# Interface edits in a minibinder against a bacterial dinitrogenase iron-molybdenum cofactor biosynthesis protein

The surface covered by the binder combined a methionine-rich helical patch, bordered by an arginine and a glutamine, with loops rich in glycine and histidine. It belonged to a bacterial dinitrogenase iron-molybdenum cofactor biosynthesis protein. All structures and binding effects described here were computed, not measured.

Target sequence: METCRIAIPSTQPGGMDSAVGAHFGHCDCYTVIDVADGQITKVDTLPNVPHVQGGCMAPVNHLSENGVTVLLAGGMGMRPLMGFNQVGIKVYHGGDAPSVGMAVQAFLSGKLPEFSINHTCGGGMA

Starting binder, with 64 residues and three helices: GPSPEEMDRMLEEFSEMSMRMQRRLRRQGSSRRVRRAIRRLQRMFERMQELRERLVGYDDWYNN

Modelled complex:
Amino acid sequence: METCRIAIPSTQPGGMDSAVGAHFGHCDCYTVIDVADGQITKVDTLPNVPHVQGGCMAPVNHLSENGVTVLLAGGMGMRPLMGFNQVGIKVYHGGDAPSVGMAVQAFLSGKLPEFSINHTCGGGMA
Amino acid sequence: GPSPEEMDRMLEEFSEMSMRMQRRLRRQGSSRRVRRAIRRLQRMFERMQELRERLVGYDDWYNN
């Protein structure tokens, strides 16, 4: 059984109808979606960390400790991306979707590209 | 002390090496020994991020 837990930065109150937050670190909350065999099984919300007390890794650790393995986000700098990847969270471009639900459906349909550091796949660009 | 750009380069290099090592370790299986080694690499990266913040000052990590 294939399972994953997806986090989506969201405007209040969160949930499938909420807008996707432009930035993972400045969102009101996260919508958290459990998926099993391509089917949504649970929709929850997770508060954002209200202050950066643990430094720049705080939001990375927050999502990781809550079992998140996928993040759909609009903007991502290289340092946070490296952090998410270190802990096994894959990040996809989800910020162009009109709602959380649309972002999740696009992800499940395989339509969202993954954020990458432009590593080569035969091109040689580092 | 090192510039922010130098620290960022070091973090990028470590991140690439760490991810390569984590992939190699995962090919060995999922034993307790492998899981511990992977977590050590992740904690080393976290410490390097924390050191960068202390030594060269905090910038807007969320936006960069």

Each mutant was made from and compared with the parent, the best design at that point. Edited residues always belonged to the binder.

## The helical patch and its polar borders

The first mutant combined Q22->N, Q42->M and R52->K. Both glutamines had hydrogen-bonded to target Q86, while R52 lay against the like-charged target R79. The mutant ranked far lower and could not be placed reliably on the target. Shortening one amide side chain and removing the other may have loosened the hold on Q86.

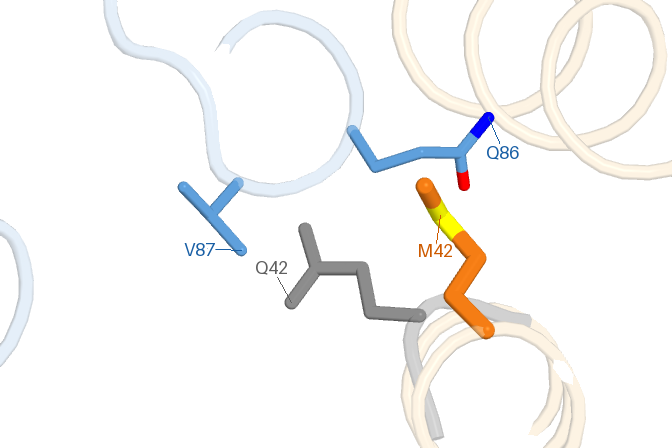
Q42->M overlaid on the parent's pose, with the old side chain in gray, the new one in orange, and target Q86 and V87 in blue. Each close-up shows one of several predicted models, with close polar atoms joined by dashes; the description keeps to bonds found in a majority of the models.

L11->Y and S15->N altered helix 1, where L11 had grazed target R79 and M82, and S15 had touched target M82 and hydrogen-bonded to target Q86. Predicted affinity decreased sharply. No dependable pose emerged, so crowding by the larger side chains remained only a possibility.

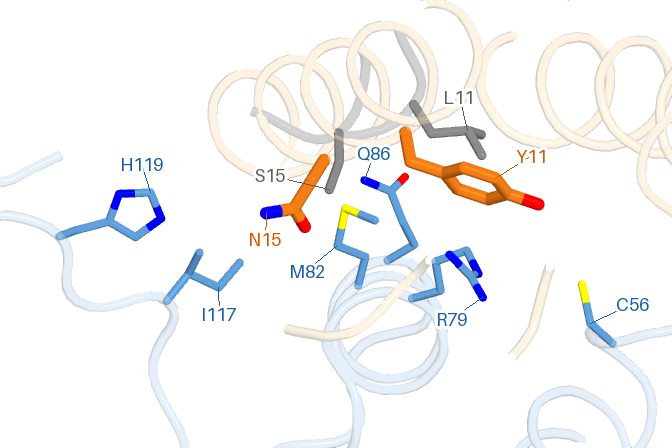
S15->N and L11->Y overlaid on the parent's pose, near target R79, M82, Q86 and I117.

R52->Y replaced the arginine resting against target R79. This edit was predicted to impair binding. The tyrosine packed against R79 and hydrogen-bonded to it, but binder D59 lost its salt bridge to the same residue, which may have outweighed the relief of charge repulsion.

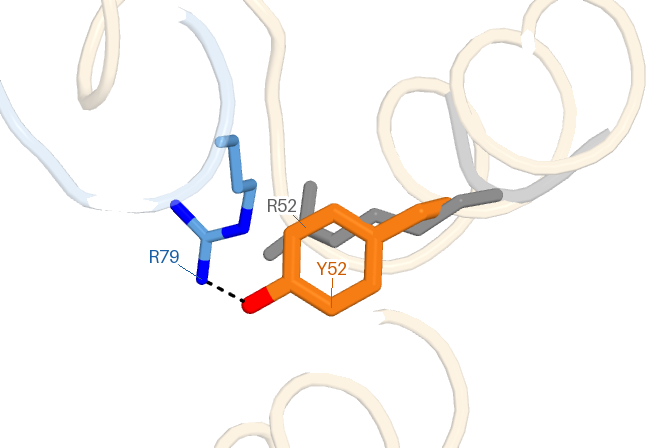
R52->Y beside target R79.

S15->L and D59->Q changed the serine contacting target M82 and Q86 and the aspartate paired with target R79. The mutant was expected to be a much weaker binder, and its position was uncertain. A leucine side chain cannot hydrogen-bond and glutamine has no charge, so both polar attachments could have suffered.

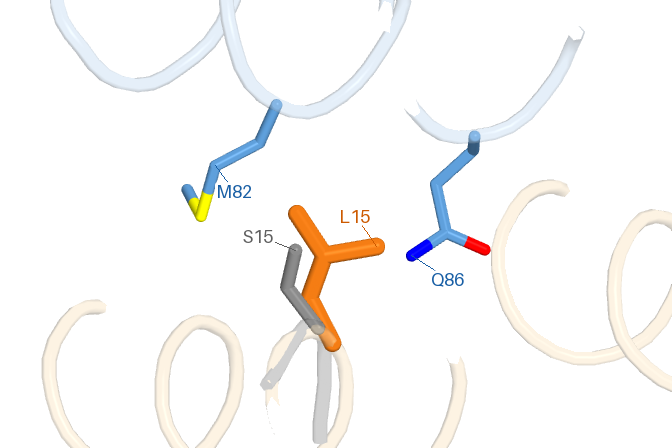
S15->L overlaid on the parent's pose, near target M82 and Q86.

Q42->R came with D59->L. Q42 had hydrogen-bonded to the backbone of target Q86, and D59 had formed a salt bridge with target R79. A large decrease in predicted affinity followed, without a well-defined complex. Adding a positive charge while removing a negative one plausibly suited this arginine-bearing surface poorly.

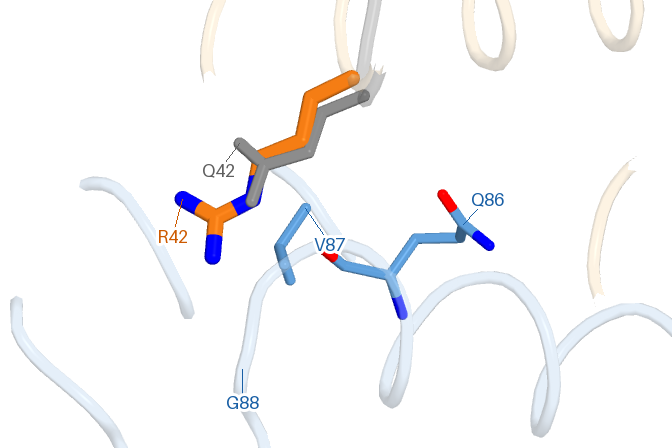
Q42->R overlaid on the parent's pose, near target Q86, V87 and G88.

L41->K and Q42->M changed neighbors on helix 2, the first only brushing target Q86 and the second bonded to its backbone. The mutant ranked far below the parent, with no reliable placement. Methionine lacks the amide that made this bond, although the lysine might also have disturbed the binder's own packing.

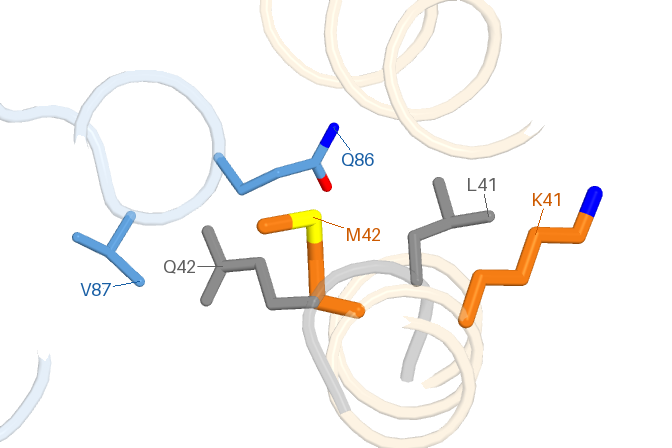
Q42->M and L41->K overlaid on the parent's pose, near target Q86 and V87.

M19->H, F45->L and E53->Y spanned the interface. M19 had lain against target N85 and Q86, F45 against target M57, M82, G83 and Q86, and E53 against target G55 and C56, with a hydrogen bond to the latter's backbone. Together they were predicted to impair binding severely. The pose was unresolved, and either reduced nonpolar packing or a bulky ring at the glycine loop could have contributed.

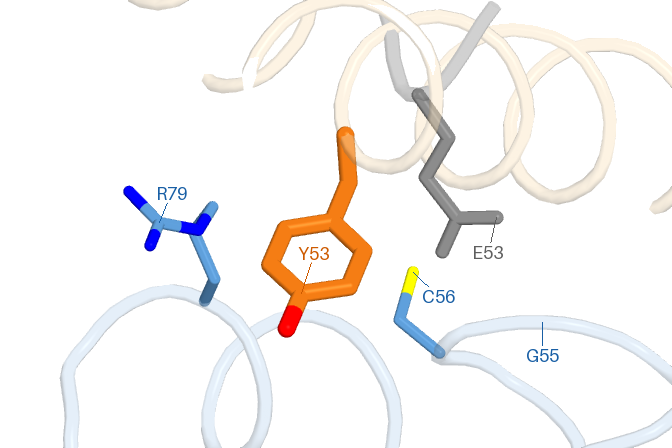
E53->Y overlaid on the parent's pose, near target G55, C56 and R79.

Another mutant joined F45->L to E46->H and D60->F. F45 had covered the methionine patch, E46 had touched target M57 and hydrogen-bonded to target N61, and D60 had no regular partner. Predicted affinity fell steeply, and no convincing pose was found. Leucine may have covered the patch less fully than a flat ring, but its effect was not isolated.

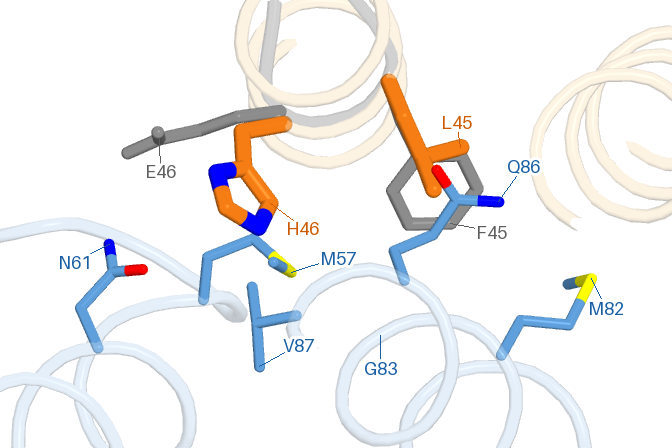
F45->L and E46->H overlaid on the parent's pose, near target M57, N61, M82, G83 and Q86.

S15->H replaced the small side chain that met target M82 and hydrogen-bonded to target Q86. The mutant ranked higher and became the parent. Histidine retained the M82 contact and a hydrogen bond to Q86, and also packed against target N85, Q86 and I117. Its ring probably helped by filling more space while remaining a polar partner.

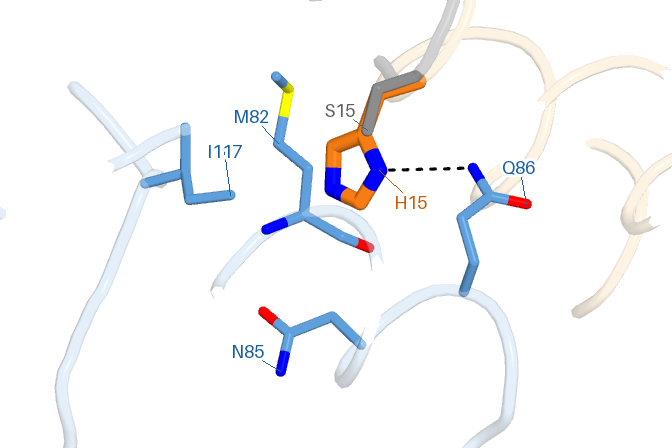
S15->H among target M82, N85, Q86 and I117.

## Target R79 and the adjoining loops

R52->E and D59->Q altered two neighbors of target R79, the arginine packed against it and the aspartate salt-bridged to it. The result was expected to be a far weaker binder. E52 formed a new salt bridge with R79, but Q59 made no lasting contact, and binder Y62 lost a backbone hydrogen bond to target H23. An acid on helix 2 apparently could not replace one that tethered helix 3.

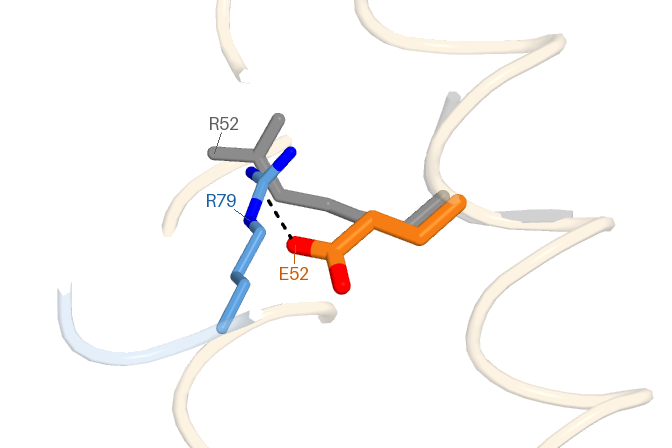
R52->E beside target R79.

R52->Y was then made in the parent carrying H15, again replacing the arginine against target R79. Predicted affinity decreased. The tyrosine packed against R79 and hydrogen-bonded to it with no losses elsewhere, so the contacts did not explain the result.

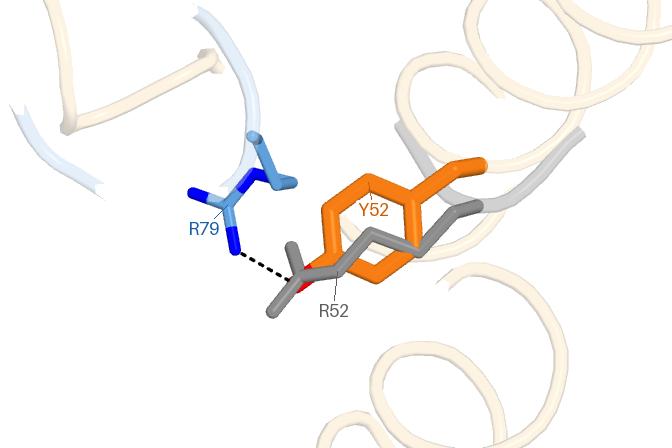
R52->Y with target R79.

S3->T, M21->E and Q49->M were introduced together. S3 and M21 had no stable target contacts, whereas Q49 touched target M57 and R79 and hydrogen-bonded to the latter. The combination was predicted to improve binding, and all three edits were carried forward. M49 gave up the hydrogen bonding but packed against target C56, M57 and R79, while binder N64 gained a backbone bond to target M78. A flexible nonpolar side chain plausibly suited this sulfur-rich spot, although the other edits may have contributed.

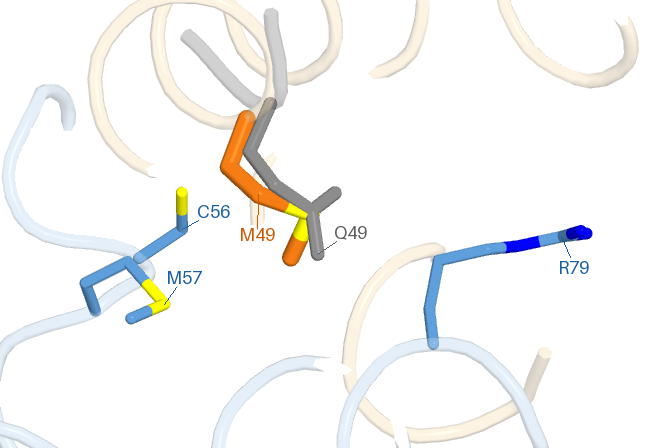
Q49->M among target C56, M57 and R79.

Q22->Y, E46->Y and E53->N replaced residues that had hydrogen-bonded, respectively, to target Q86, target N61 and the backbone of target G54 and C56. This mutant ranked much lower and had no settled pose. The tyrosines may have been too bulky, or the asparagine too short, to preserve those bonds.

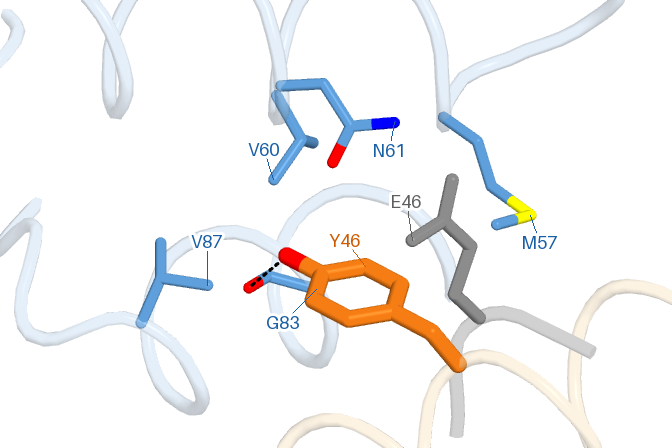
E46->Y near target M57, V60, N61, G83 and V87.

H15->N was paired with Y62->H. H15 had contacted target M82, Q86 and I117, and Y62 had rested on target F24, G25 and P59. The pair was expected to give a weaker binder. N15 kept the M82 contact and a hydrogen bond to Q86 but lacked histidine's wider packing, and H62 had no persistent partner. Reduced coverage at either site could have accounted for the decline.

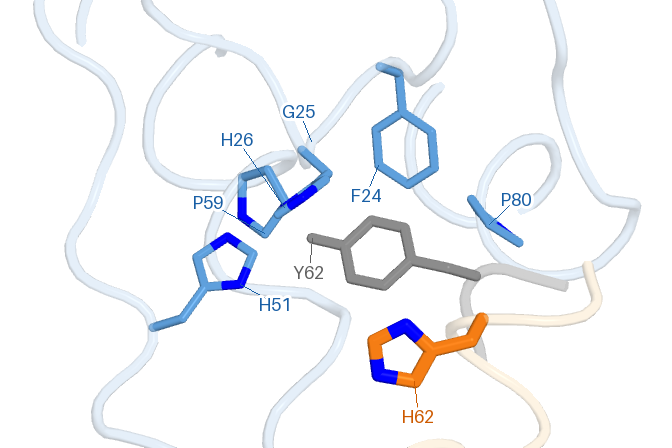
Y62->H near target F24, G25, H26 and P59.

F45->Y, W61->V and Y62->D changed three aromatic residues. F45 had occupied the methionine patch, W61 had touched target F24, C56, V60 and P80, and Y62 had met target F24, G25 and P59. Predicted affinity was essentially unchanged, and the parent was retained. In a shifted pose, Y45 preserved its packing and hydrogen-bonded to the backbone of target R79. V61 made only glancing contact, but D62 formed a salt bridge with target R79 and packed against target C56 and P80. These gains may have offset the lost aromatic packing.

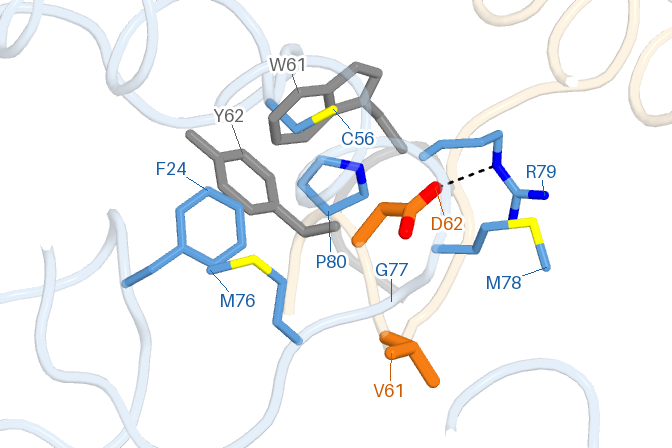
Y62->D and W61->V near target F24, C56, R79 and P80.

## The rim around target M78, R79 and M82

D8->A and F45->V replaced an acid paired with target R79 and the ring covering target M57, M82, G83 and Q86. They were predicted to impair binding greatly, leaving no trustworthy pose. Alanine cannot form a salt bridge, and valine was probably too small to span the patch, but the two effects could not be separated.

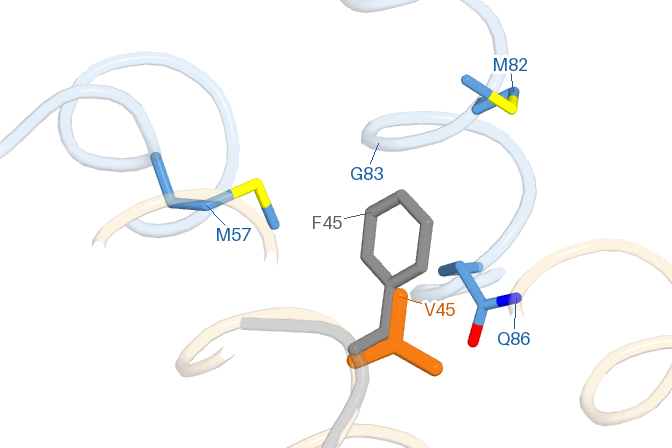
F45->V overlaid on the parent's pose, near target M57, M82, G83 and Q86.

H15->L accompanied N64->L. H15 had packed around target M82 and hydrogen-bonded to target Q86, while N64 made backbone hydrogen bonds with target M78 and R79. The mutant ranked far lower, and its placement was uncertain. Because leucine could in principle keep those backbone bonds, lost polarity at binder position 15 was a plausible cause, consistent with the earlier mutant containing S15->L.

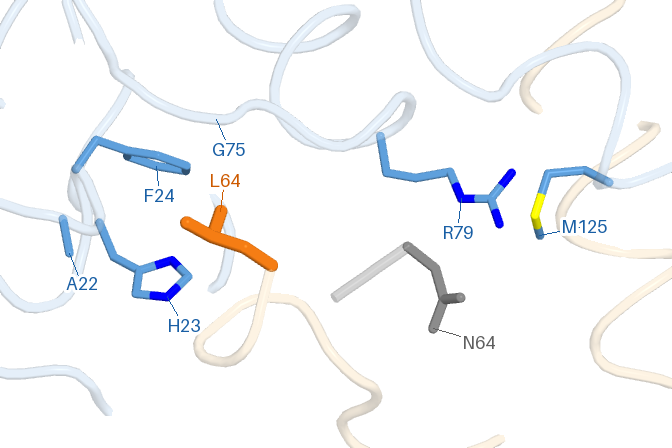
N64->L overlaid on the parent's pose, near target H23, F24, G75 and R79.

P4->K was combined with R52->Y. P4 had made no regular contact with the target, and R52 still lay against target R79. Predicted affinity increased, and both edits entered the parent. Y52 again packed against R79 and hydrogen-bonded to it. Binder E53 gained a hydrogen bond to target H51 and binder Y62 one to the backbone of target F24, although some packing was lost elsewhere. Since R52->Y alone had ranked lower in earlier parents, the gain may have depended on K4 or on intervening edits such as the nearby Q49->M.

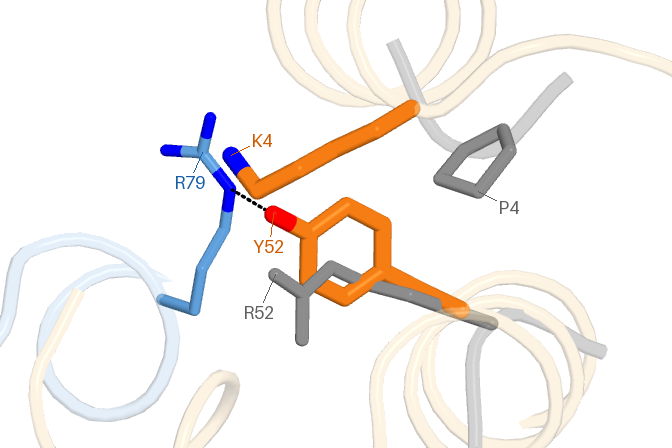
R52->Y and P4->K, shown with target R79.

E12->L replaced a glutamate that formed a salt bridge with target R79 and lay against target M82. The mutant ranked below the parent. Leucine kept the M82 contact without the salt bridge, and binder Q22 and E53 lost some hydrogen bonding. The charge thus seemed more useful here than added hydrophobicity.

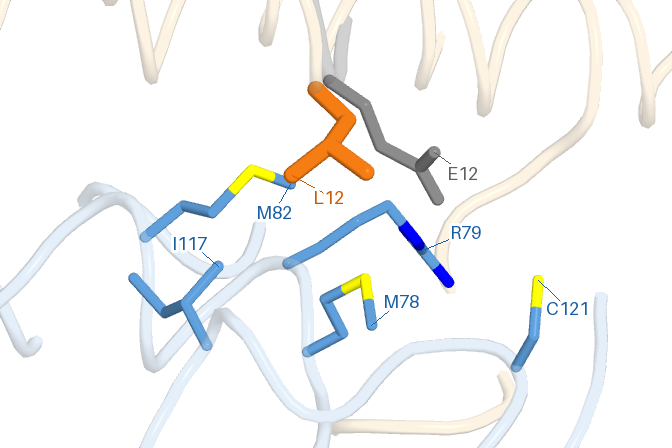
E12->L near target M78, R79, M82 and I117.

## The whole interface

The best design carried S3->T, P4->K, S15->H, M21->E, Q49->M and R52->Y. It ranked far higher than the starting binder, and its interface was predicted with confidence.

Final sequence: GPTKEEMDRMLEEFHEMSMREQRRLRRQGSSRRVRRAIRRLQRMFERMMELYERLVGYDDWYNN

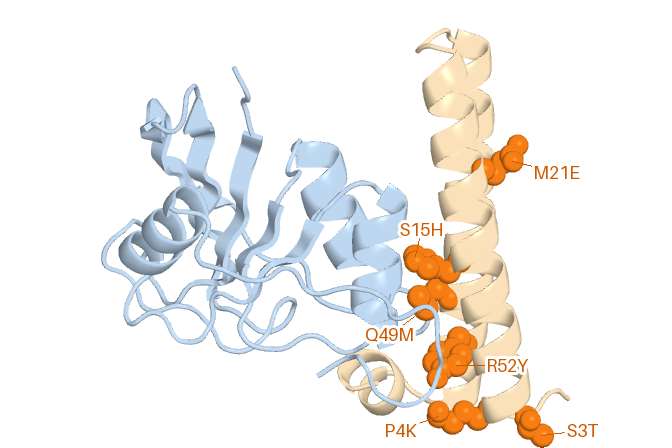
The final complex, with the target in pale blue, the binder in pale orange and the side chains that differ from the start as orange spheres.

The predictions favored a nonpolar center with polar attachments on either side. Over the patch formed by target C56, M57, M82 and G83, this meant an aromatic ring at binder position 45 and methionine at 49, although neither position was edited alone. Target Q86 was best served by hydrogen bonds from binder H15, S18, Q22 and Q42, with M19 packed alongside. Histidine at 15 was the only edit predicted to help by itself.

Around target R79, the predictions favored acids at binder positions 8, 12 and 59, with the clearest evidence at 12, while tyrosine at 52 depended on context. Binder E46 bonded to target N61, and binder E53 to the target's glycine loop. Binder Y58, W61 and Y62 covered the loops around target F24 and H26, though the last two could be replaced in a shifted pose that gained a salt bridge. The changes to avoid, judged mostly from combined edits, were smaller aliphatic residues at binder position 45, leucine at 15, replacement of the glutamines facing target Q86, and removal of the acids near target R79.